# Tuning an antibody against an OmpR/PhoB-type domain-containing protein

Our target is an OmpR/PhoB-type domain-containing protein from the Rhizobium/Agrobacterium group: MKKSITPAPVFLKFTGYMIQDFEMFESLDGVLLLGLYHLTKKERNELNTFLASLLRSDISDRLIGDLWNTSNAEFGAEGKGIRWLLNRTVELIEGDDGTDGYYLRRS

Our starting Fv, with heavy chain (HC) and light chain (LC) each numbered sequentially: VH: QVQLEQSGAEVKKPGSSVKVSCKASGPSYGKIIFSWVRQAPGQGLEWMGRIMVNNGNTNYAQKFQGRVTFTADKSTATSYMELRSLKSEDTAVYYCARRESSFSGGDADVWGLGTTVTVSS VL: DIVMTQSPLSLPVIPGEPASISCRSSQSLQVILGHVLLDWYLQKPGQSPQLLIYLVSKRFSGVPDRFSGSGSGTDFTLTISRVEAEDVGVYYCLQKTLEHLYTFGGGTKLEIK

Folding the sequences together gives this model.
């Protein structure tokens, strides 16, 4: 029985940019964009595939939290908060958050 | 409140090793990242490296690469710093430090009281 | 390796007067979406260090507003607008990178006359 999620390598790369000083970005979007900014378009697509598949499943908040807690991210949160972050990440990659993907084009 | 408890003072001979522990207690959102910093008598702060307890990932300052090893025990929220092939120049106070940020707005900068390591023949 | 050089080494100040401490890097520090990961710490006599300023200019929680930071490129400054007796100690800058390699400056000792 599976009790954990195997992270895609791109997820580990992405979370490596989730730094403790995230308040400098005035929103959590800024921290997510820092990570996305350092990925190629191919890597962002791979990340989107991993996250979208994960979030469509009936995965619990606990397992999402566990995934995050073993990742390279420097900050933590409860699984519900992490679920929100991951959904927001998908929105930013797909450009349907109302920003036109402006920040990603500048990378 | 988050607190850091470090192991006691050590007196060592040149050529030996020392292992200092640092245990975090108090609330956390599951991420525990320690920096190890030393301070020789009358000298400034020297960053040695860091460890993420959650996954054991480490980063070492170049000066210490090959001589220092950080390890961690996630179940006890404890990090260990082992410095090998000690020299008199390694006489210092060894600090662990933890900075934590969370979505709930918690932001902490916490330092241990330091562990004095004396290396003398 | 990045070297952080602080000046002055020692700074005697009369209470109530301003103080300014400089930190210079051997090369331009990493800019991350318009921000630089540069911190300032204070080590009061007999104590462990404590964080004052992060991200060049942001005061850590509980730090009085008489402390401010500024700078870019290779030159960074910590300013204390009105020095108080409790400000005595050694001030250190710290540069950080996304690769998690950090370097302290050599320190500046602030003393009250």
């Amino acid at each position: 029985m599976k009790k954990s999620i195997t992270p895609a390598p791109v997820f580990l790369k992405f979370t490596g940019y989730m730094i403790q000083d995230f308040e400098m970005f005035e929103s959590l979007d800024g921290v997510l964009l820092l990570g996305l900014y350092h990925l190629t378009k191919k890597e962002r697509n791979e990340l989107n595939t991993f996250l979208a598949s994960l979030l469509r499943s009936d995965i619990s908040d606990r397992l999402i939290g566990d995934l995050w807690n073993t990742s390279n991210a420097e900050f933590g949160a409860e699984g519900k908060g992490i679920r929100w972050l991951l959904n927001r990440t998908v929105e930013l990659i797909e450009g349907d958050d109302g920003t036109d993907g402006y920040y990603l084009r500048r990378s | 409140q988050v607190q850091l408890e470090q192991s006691g003072a050590e007196v060592k001979k040149p050529g030996s090793s020392v292992k200092v522990s640092c245990k975090a207690s108090g609330p956390s959102y599951g991420k525990i990242i320690f920096s190890w910093v030393r301070q020789a008598p009358g000298q400034g702060l020297e960053w040695m490296g860091r460890i993420m307890v959650n996954n054991g990932n480490t980063n070492y300052a170049q000066k210490f690469q090959g001589r220092v090893t950080f390890t961690a025990d996630k179940s006890t929220a404890t990090s260990y710093m082992e410095l090998r092939s000690l020299k008199s120049e390694d006489t210092a106070v060894y600090y662990c430090a933890r900075r934590e940020s969370s979505f709930s707005g918690g932001d902490a900068d916490v330092w241990g009281l330091g562990t004095t390591v004396t290396v003398s023949s | 390796d990045i070297v952080m050089t602080q000046s002055p080494l020692s700074l005697p100040v009369i209470p109530g007067e301003p103080a300014s401490i400089s930190c210079r890097s051997s090369q331009s520090l990493q800019v991350i979406l318009g921000h630089v990961l540069l911190d300032w710490y204070l080590q009061k006599p007999g104590q462990s260090p404590q964080l004052l300023i992060y991200l060049v200019s942001k005061r850590f929680s509980g730090v009085p507003d008489r402390f401010s930071g500024s700078g870019s490129g290779t030159d960074f400054t910590l300013t204390i607008s009105r020095v108080e007796a409790e400000d005595v100690g050694v001030y250190y800058c710290l540069q950080k990178t996304l690769e998690h390699l950090y370097t302290f400056g050599g320190g500046t000792k602030l003393e009250i006359k």

Every structure and every verdict on binding here comes from computation, not from experiment.

## Around the target's E74 and D21

We begin with HC I33K, at a CDR-H1 isoleucine that rests against the target's E74.

Predicted affinity is about the same, so the starting design remains our parent sequence, the one we build on. The lysine forms a salt bridge with E74 and a hydrogen bond to target Q20, while HC S101 loses its bond to the Q20 backbone. That loss, plus the cost of taking a charge out of water, may cancel the gain.

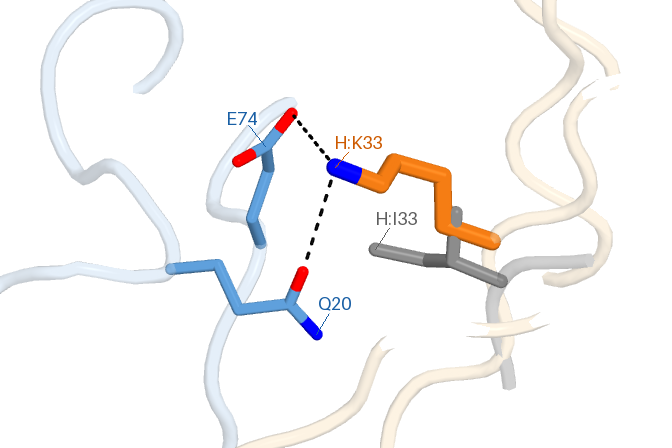
HC I33K beside target Q20 and E74, with the old side chain gray, the new one orange and target residues blue. Here and below, any dashes link polar atoms that lie close in one sampled model; the description keeps to bonds found in a majority of the models.

Now take LC L37M with LC L98S. The first leucine touches target I19, D21 and M24, and the second touches Y17 and I19.

This mutant has lower predicted affinity, and we drop it. Methionine keeps I19 and M24 but leaves D21, and serine only grazes Y17. Poorer coverage of a hydrophobic patch is a plausible cause, though we cannot separate the mutations.

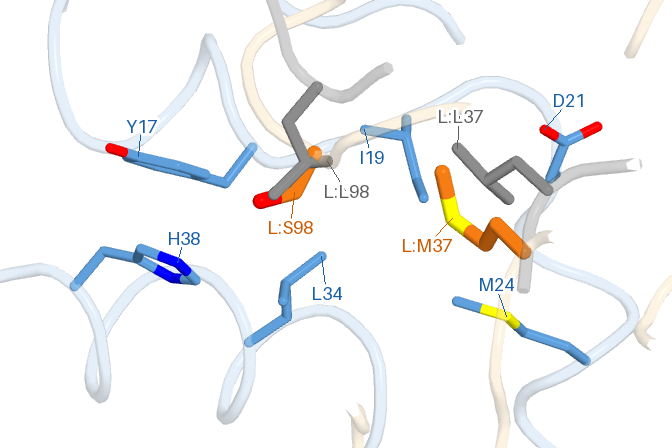
LC L37M and LC L98S with target Y17, I19, D21 and M24.

## CDR-H3 and the target's G76 loop

Consider HC S102Y with HC F103I. The serine just brushes target F22 and G76, while the phenylalanine sits among F22, L28, F75, A77 and L85.

Predicted affinity is higher, and this becomes the parent sequence. Tyrosine lies against G76, and isoleucine keeps the hydrophobic contacts except F22. Notice the main chain: HC I103 and HC S101 now make backbone-to-backbone hydrogen bonds with target G76. Perhaps the smaller side chain lets the loop settle closer, but the credit belongs to the pair.

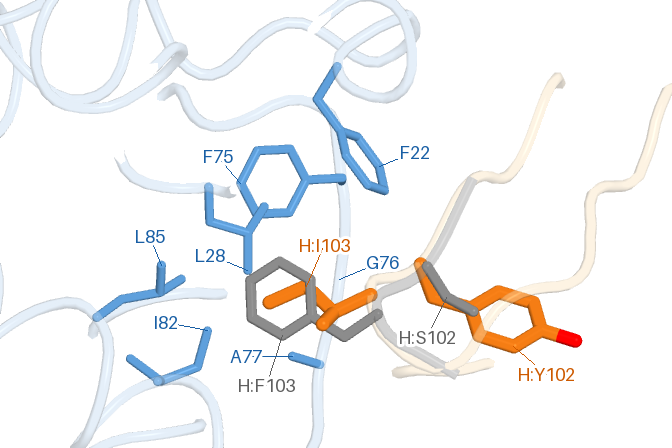
HC S102Y and HC F103I among target F22, L28, F75, G76, A77 and L85.

## The target's N72 and its Q20 to M24 stretch

The next mutant combines HC N55Y and LC L37I. The asparagine hydrogen-bonds to target N72 and to the backbone of T70 and S71. The leucine touches target D21 and M24.

Here predicted affinity comes out lower, so neither stays. Tyrosine reaches target L12 and keeps the T70 bond, but gives up those to S71 and N72. Isoleucine keeps the leucine's partners, although HC R99 loses its salt bridge to D21. Either polar loss could be responsible.

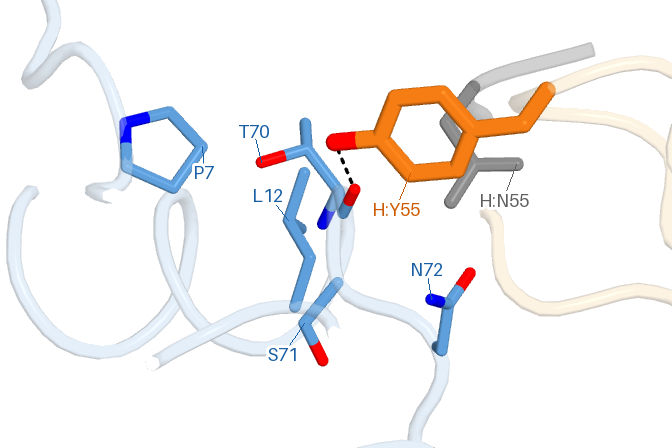
HC N55Y near target L12, T70, S71 and N72.

What about HC R99F with LC L98M? The arginine pairs with target D21, leans on Q20 and bonds to it through its own backbone. The leucine touches target Y17, I19 and L34.

Predicted affinity is far lower, and we keep the parent sequence. No reliable bound arrangement emerges, so we have no new contacts to read. Putting a nonpolar ring where a charge meets D21 is a reasonable suspect, but the methionine may contribute.

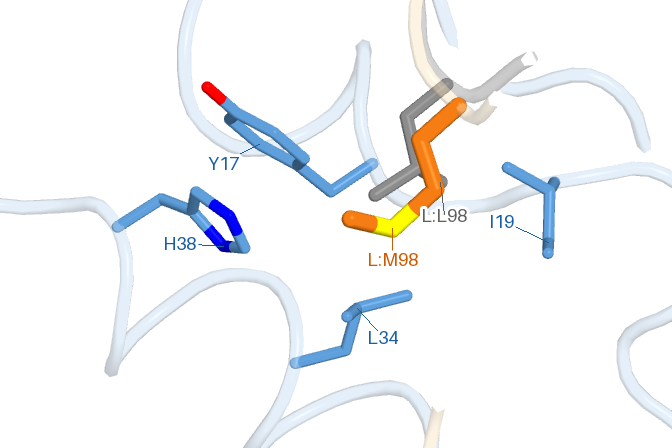
LC L98M with target Y17, I19, L34 and H38.

On the light chain, we pair LC I32E with LC L55M. The isoleucine contacts target L34, and the leucine contacts D21 and M24.

Predicted affinity hardly moves, and we leave both behind. Glutamate lies against target Y37 instead, while methionine keeps the old partners and adds E23. Both sites seem tolerant, unless opposing effects cancel.

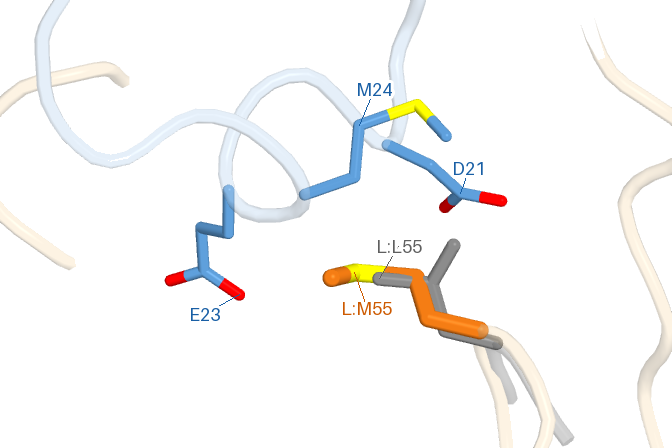
LC L55M beside target D21, E23 and M24.

In CDR-H2, HC N57D replaces an asparagine that hydrogen-bonds to target N72.

The result is lower predicted affinity, so asparagine stays. Aspartate finds no lasting contact with the target. Its shape is nearly the same, but its side chain cannot donate a hydrogen bond, and an unpaired negative charge is probably unwelcome near a target loop that also carries E74.

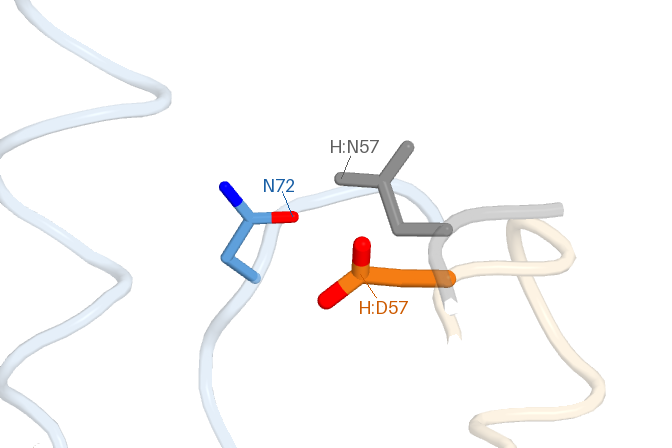
HC N57D and target N72.

We return to the CDR-H3 arginine with HC R99Y alone. Recall that it engages target Q20 and forms a salt bridge with D21.

Predicted affinity is lower, and the mutation is discarded. Tyrosine still touches Q20, but the hydrogen bond and salt bridge are gone. Together with the phenylalanine mutant, this suggests that D21 wants a positive partner here, which an aromatic ring cannot supply.

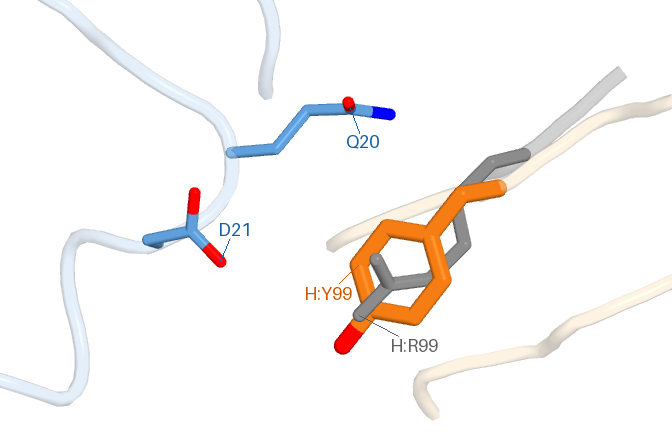
HC R99Y beside target Q20 and D21.

Over in CDR-L2, LC K58R changes a lysine that only skims target E23.

We see essentially unchanged predicted affinity, and keep the lysine. Arginine does form a salt bridge with E23 and a hydrogen bond to its backbone. Water may compete well for these groups, leaving little net benefit.

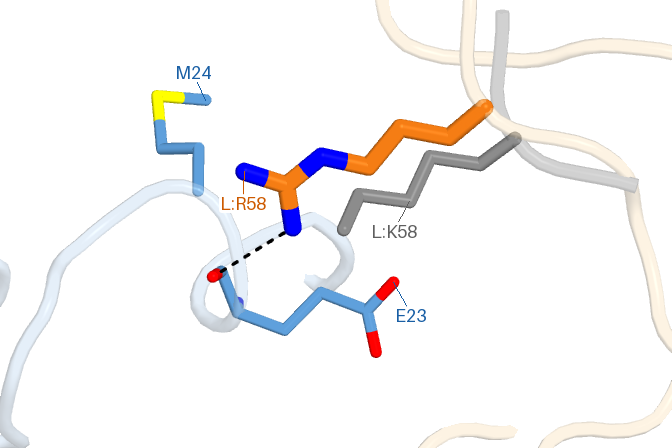
LC K58R with target E23 and M24.

Nearby, LC Y54H alters a framework tyrosine that rests on target E23 and hydrogen-bonds to it.

This mutant roughly matches the parent sequence in predicted affinity and is not kept. Histidine preserves those contacts and adds a hydrogen bond to target D21. Apparently either polar ring serves beside these acidic residues.

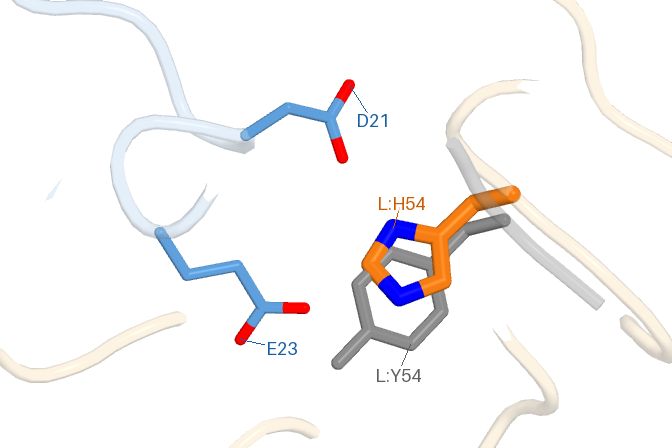
LC Y54H beside target D21 and E23.

## CDR-L1 and the surface around target F25

LC H35I replaces a histidine that lies against target M24 and hydrogen-bonds to its backbone.

Predicted affinity stays level, so histidine remains. Isoleucine gives up the bond but touches target F25 and L34 as well as M24. This looks like an even trade of polar for hydrophobic contact.

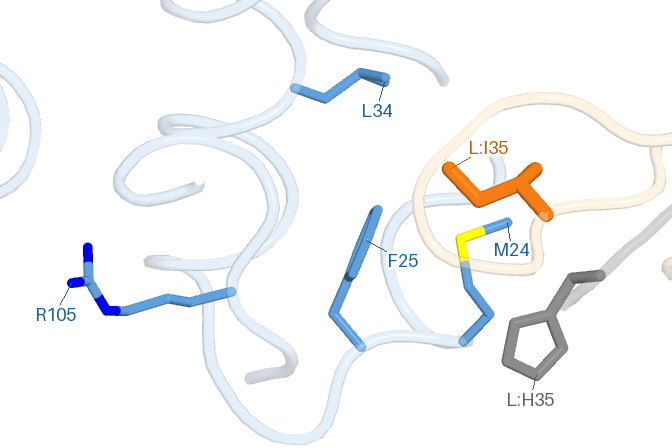
LC H35I among target M24, F25 and L34.

Now we combine HC Y102T with LC L33I. The tyrosine contacts target G76, and the leucine contacts target F25.

There is little change in predicted affinity, and the parent sequence stands. Threonine still meets G76, while isoleucine has no consistent partner. I would infer that neither the aromatic ring nor the leucine's contact with F25 is essential.

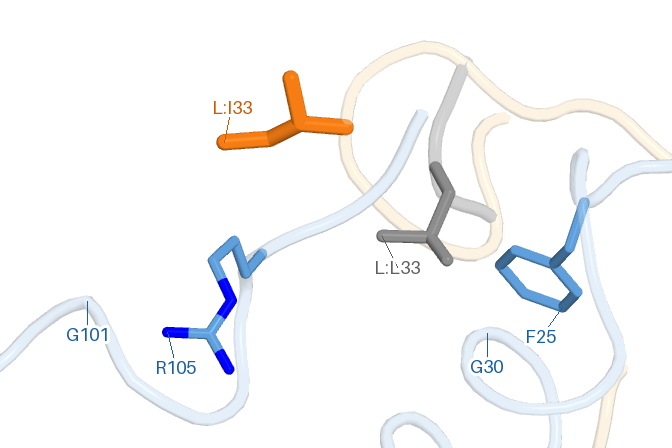
LC L33I with target F25, G30, G101 and R105.

At the same light-chain position, we try LC L33R, again starting from the leucine against target F25.

Predicted affinity is higher, and arginine joins the parent sequence. It reaches the target's C-terminal tail, lying along L104 and R105 and hydrogen-bonding to the backbone of L104, R105 and S107. Neighboring LC V31 and LC I32 gain hydrophobic contacts, though LC H35 loses its bond to M24. A long side chain tipped with hydrogen-bond donors probably engages carbonyls that neither leucine nor isoleucine can use.

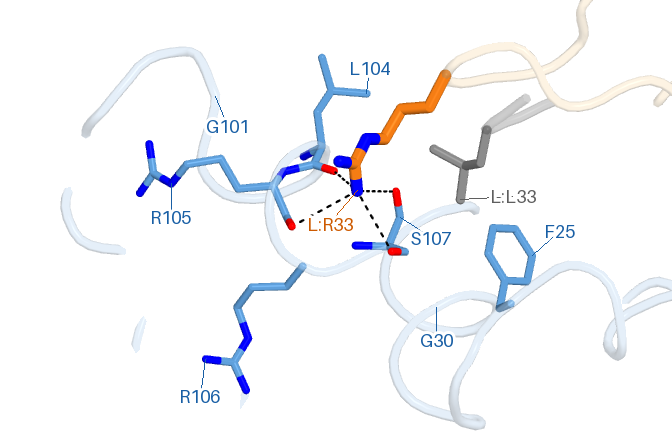
LC L33R with target F25, L104, R105, R106 and S107.

## CDR-H2 against target N72

HC M52I swaps a methionine that rests against target N72.

The mutant shows higher predicted affinity, and we carry it forward. Isoleucine touches the same residue, so the local contacts do not explain the gain. Elsewhere, LC R33 picks up target F25 and the Y103 backbone, and LC H35 regains its M24 bond, while HC N57 loses its bond to N72. The stiffer, branched side chain may subtly reseat the antibody.

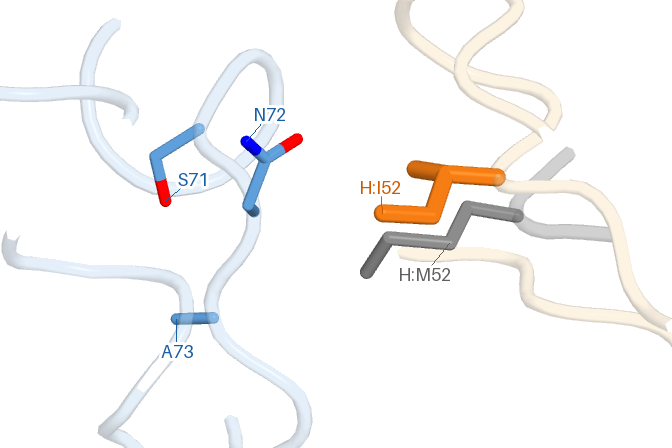
HC M52I beside target S71, N72 and A73.

## The whole interface

Our best design carries HC M52I, HC S102Y, HC F103I and LC L33R. Its predicted affinity is far higher than that of the start, and its interface is modelled with confidence.

Here is its sequence: VH: QVQLEQSGAEVKKPGSSVKVSCKASGPSYGKIIFSWVRQAPGQGLEWMGRIIVNNGNTNYAQKFQGRVTFTADKSTATSYMELRSLKSEDTAVYYCARRESYISGGDADVWGLGTTVTVSS VL: DIVMTQSPLSLPVIPGEPASISCRSSQSLQVIRGHVLLDWYLQKPGQSPQLLIYLVSKRFSGVPDRFSGSGSGTDFTLTISRVEAEDVGVYYCLQKTLEHLYTFGGGTKLEIK

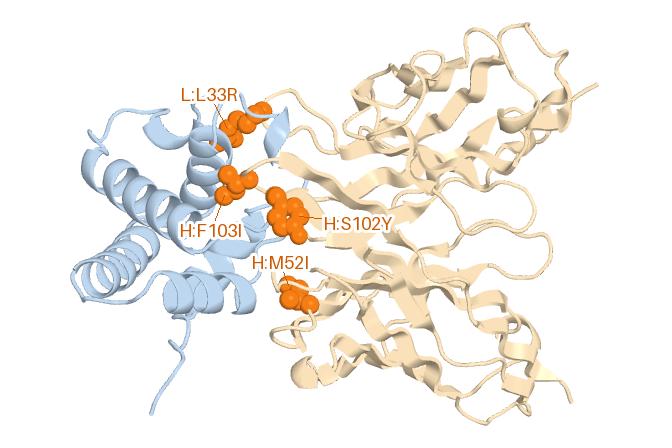
The final complex, with the target pale blue, the binder pale orange and side chains that differ from the start as orange spheres.

So what does this target want? The predictions favor positive partners for its acidic residues: HC R99 and LC K96 at D21, and HC R50 at E74. Of these, only HC R99 is probed by mutation.

They favor hydrophobic side chains at HC 103, facing target L28, F75, A77 and L85, and at LC 98, facing Y17 and I19. Isoleucine at HC 103, introduced with HC Y102, comes with backbone pairing to target G76. Around target N72 they prefer isoleucine at HC 52 and neutral amides at HC 55 and HC 57. Toward the target's tail, they prefer arginine at LC 33.

They disfavor aromatics at HC 99 and aspartate at HC 57. Less certainly, because these mutations come in pairs, they disfavor a bulky ring at HC 55 and replacing the leucines at LC 37 and LC 98. And an extra salt bridge, as at HC 33 or LC 58, is no guarantee of higher predicted affinity.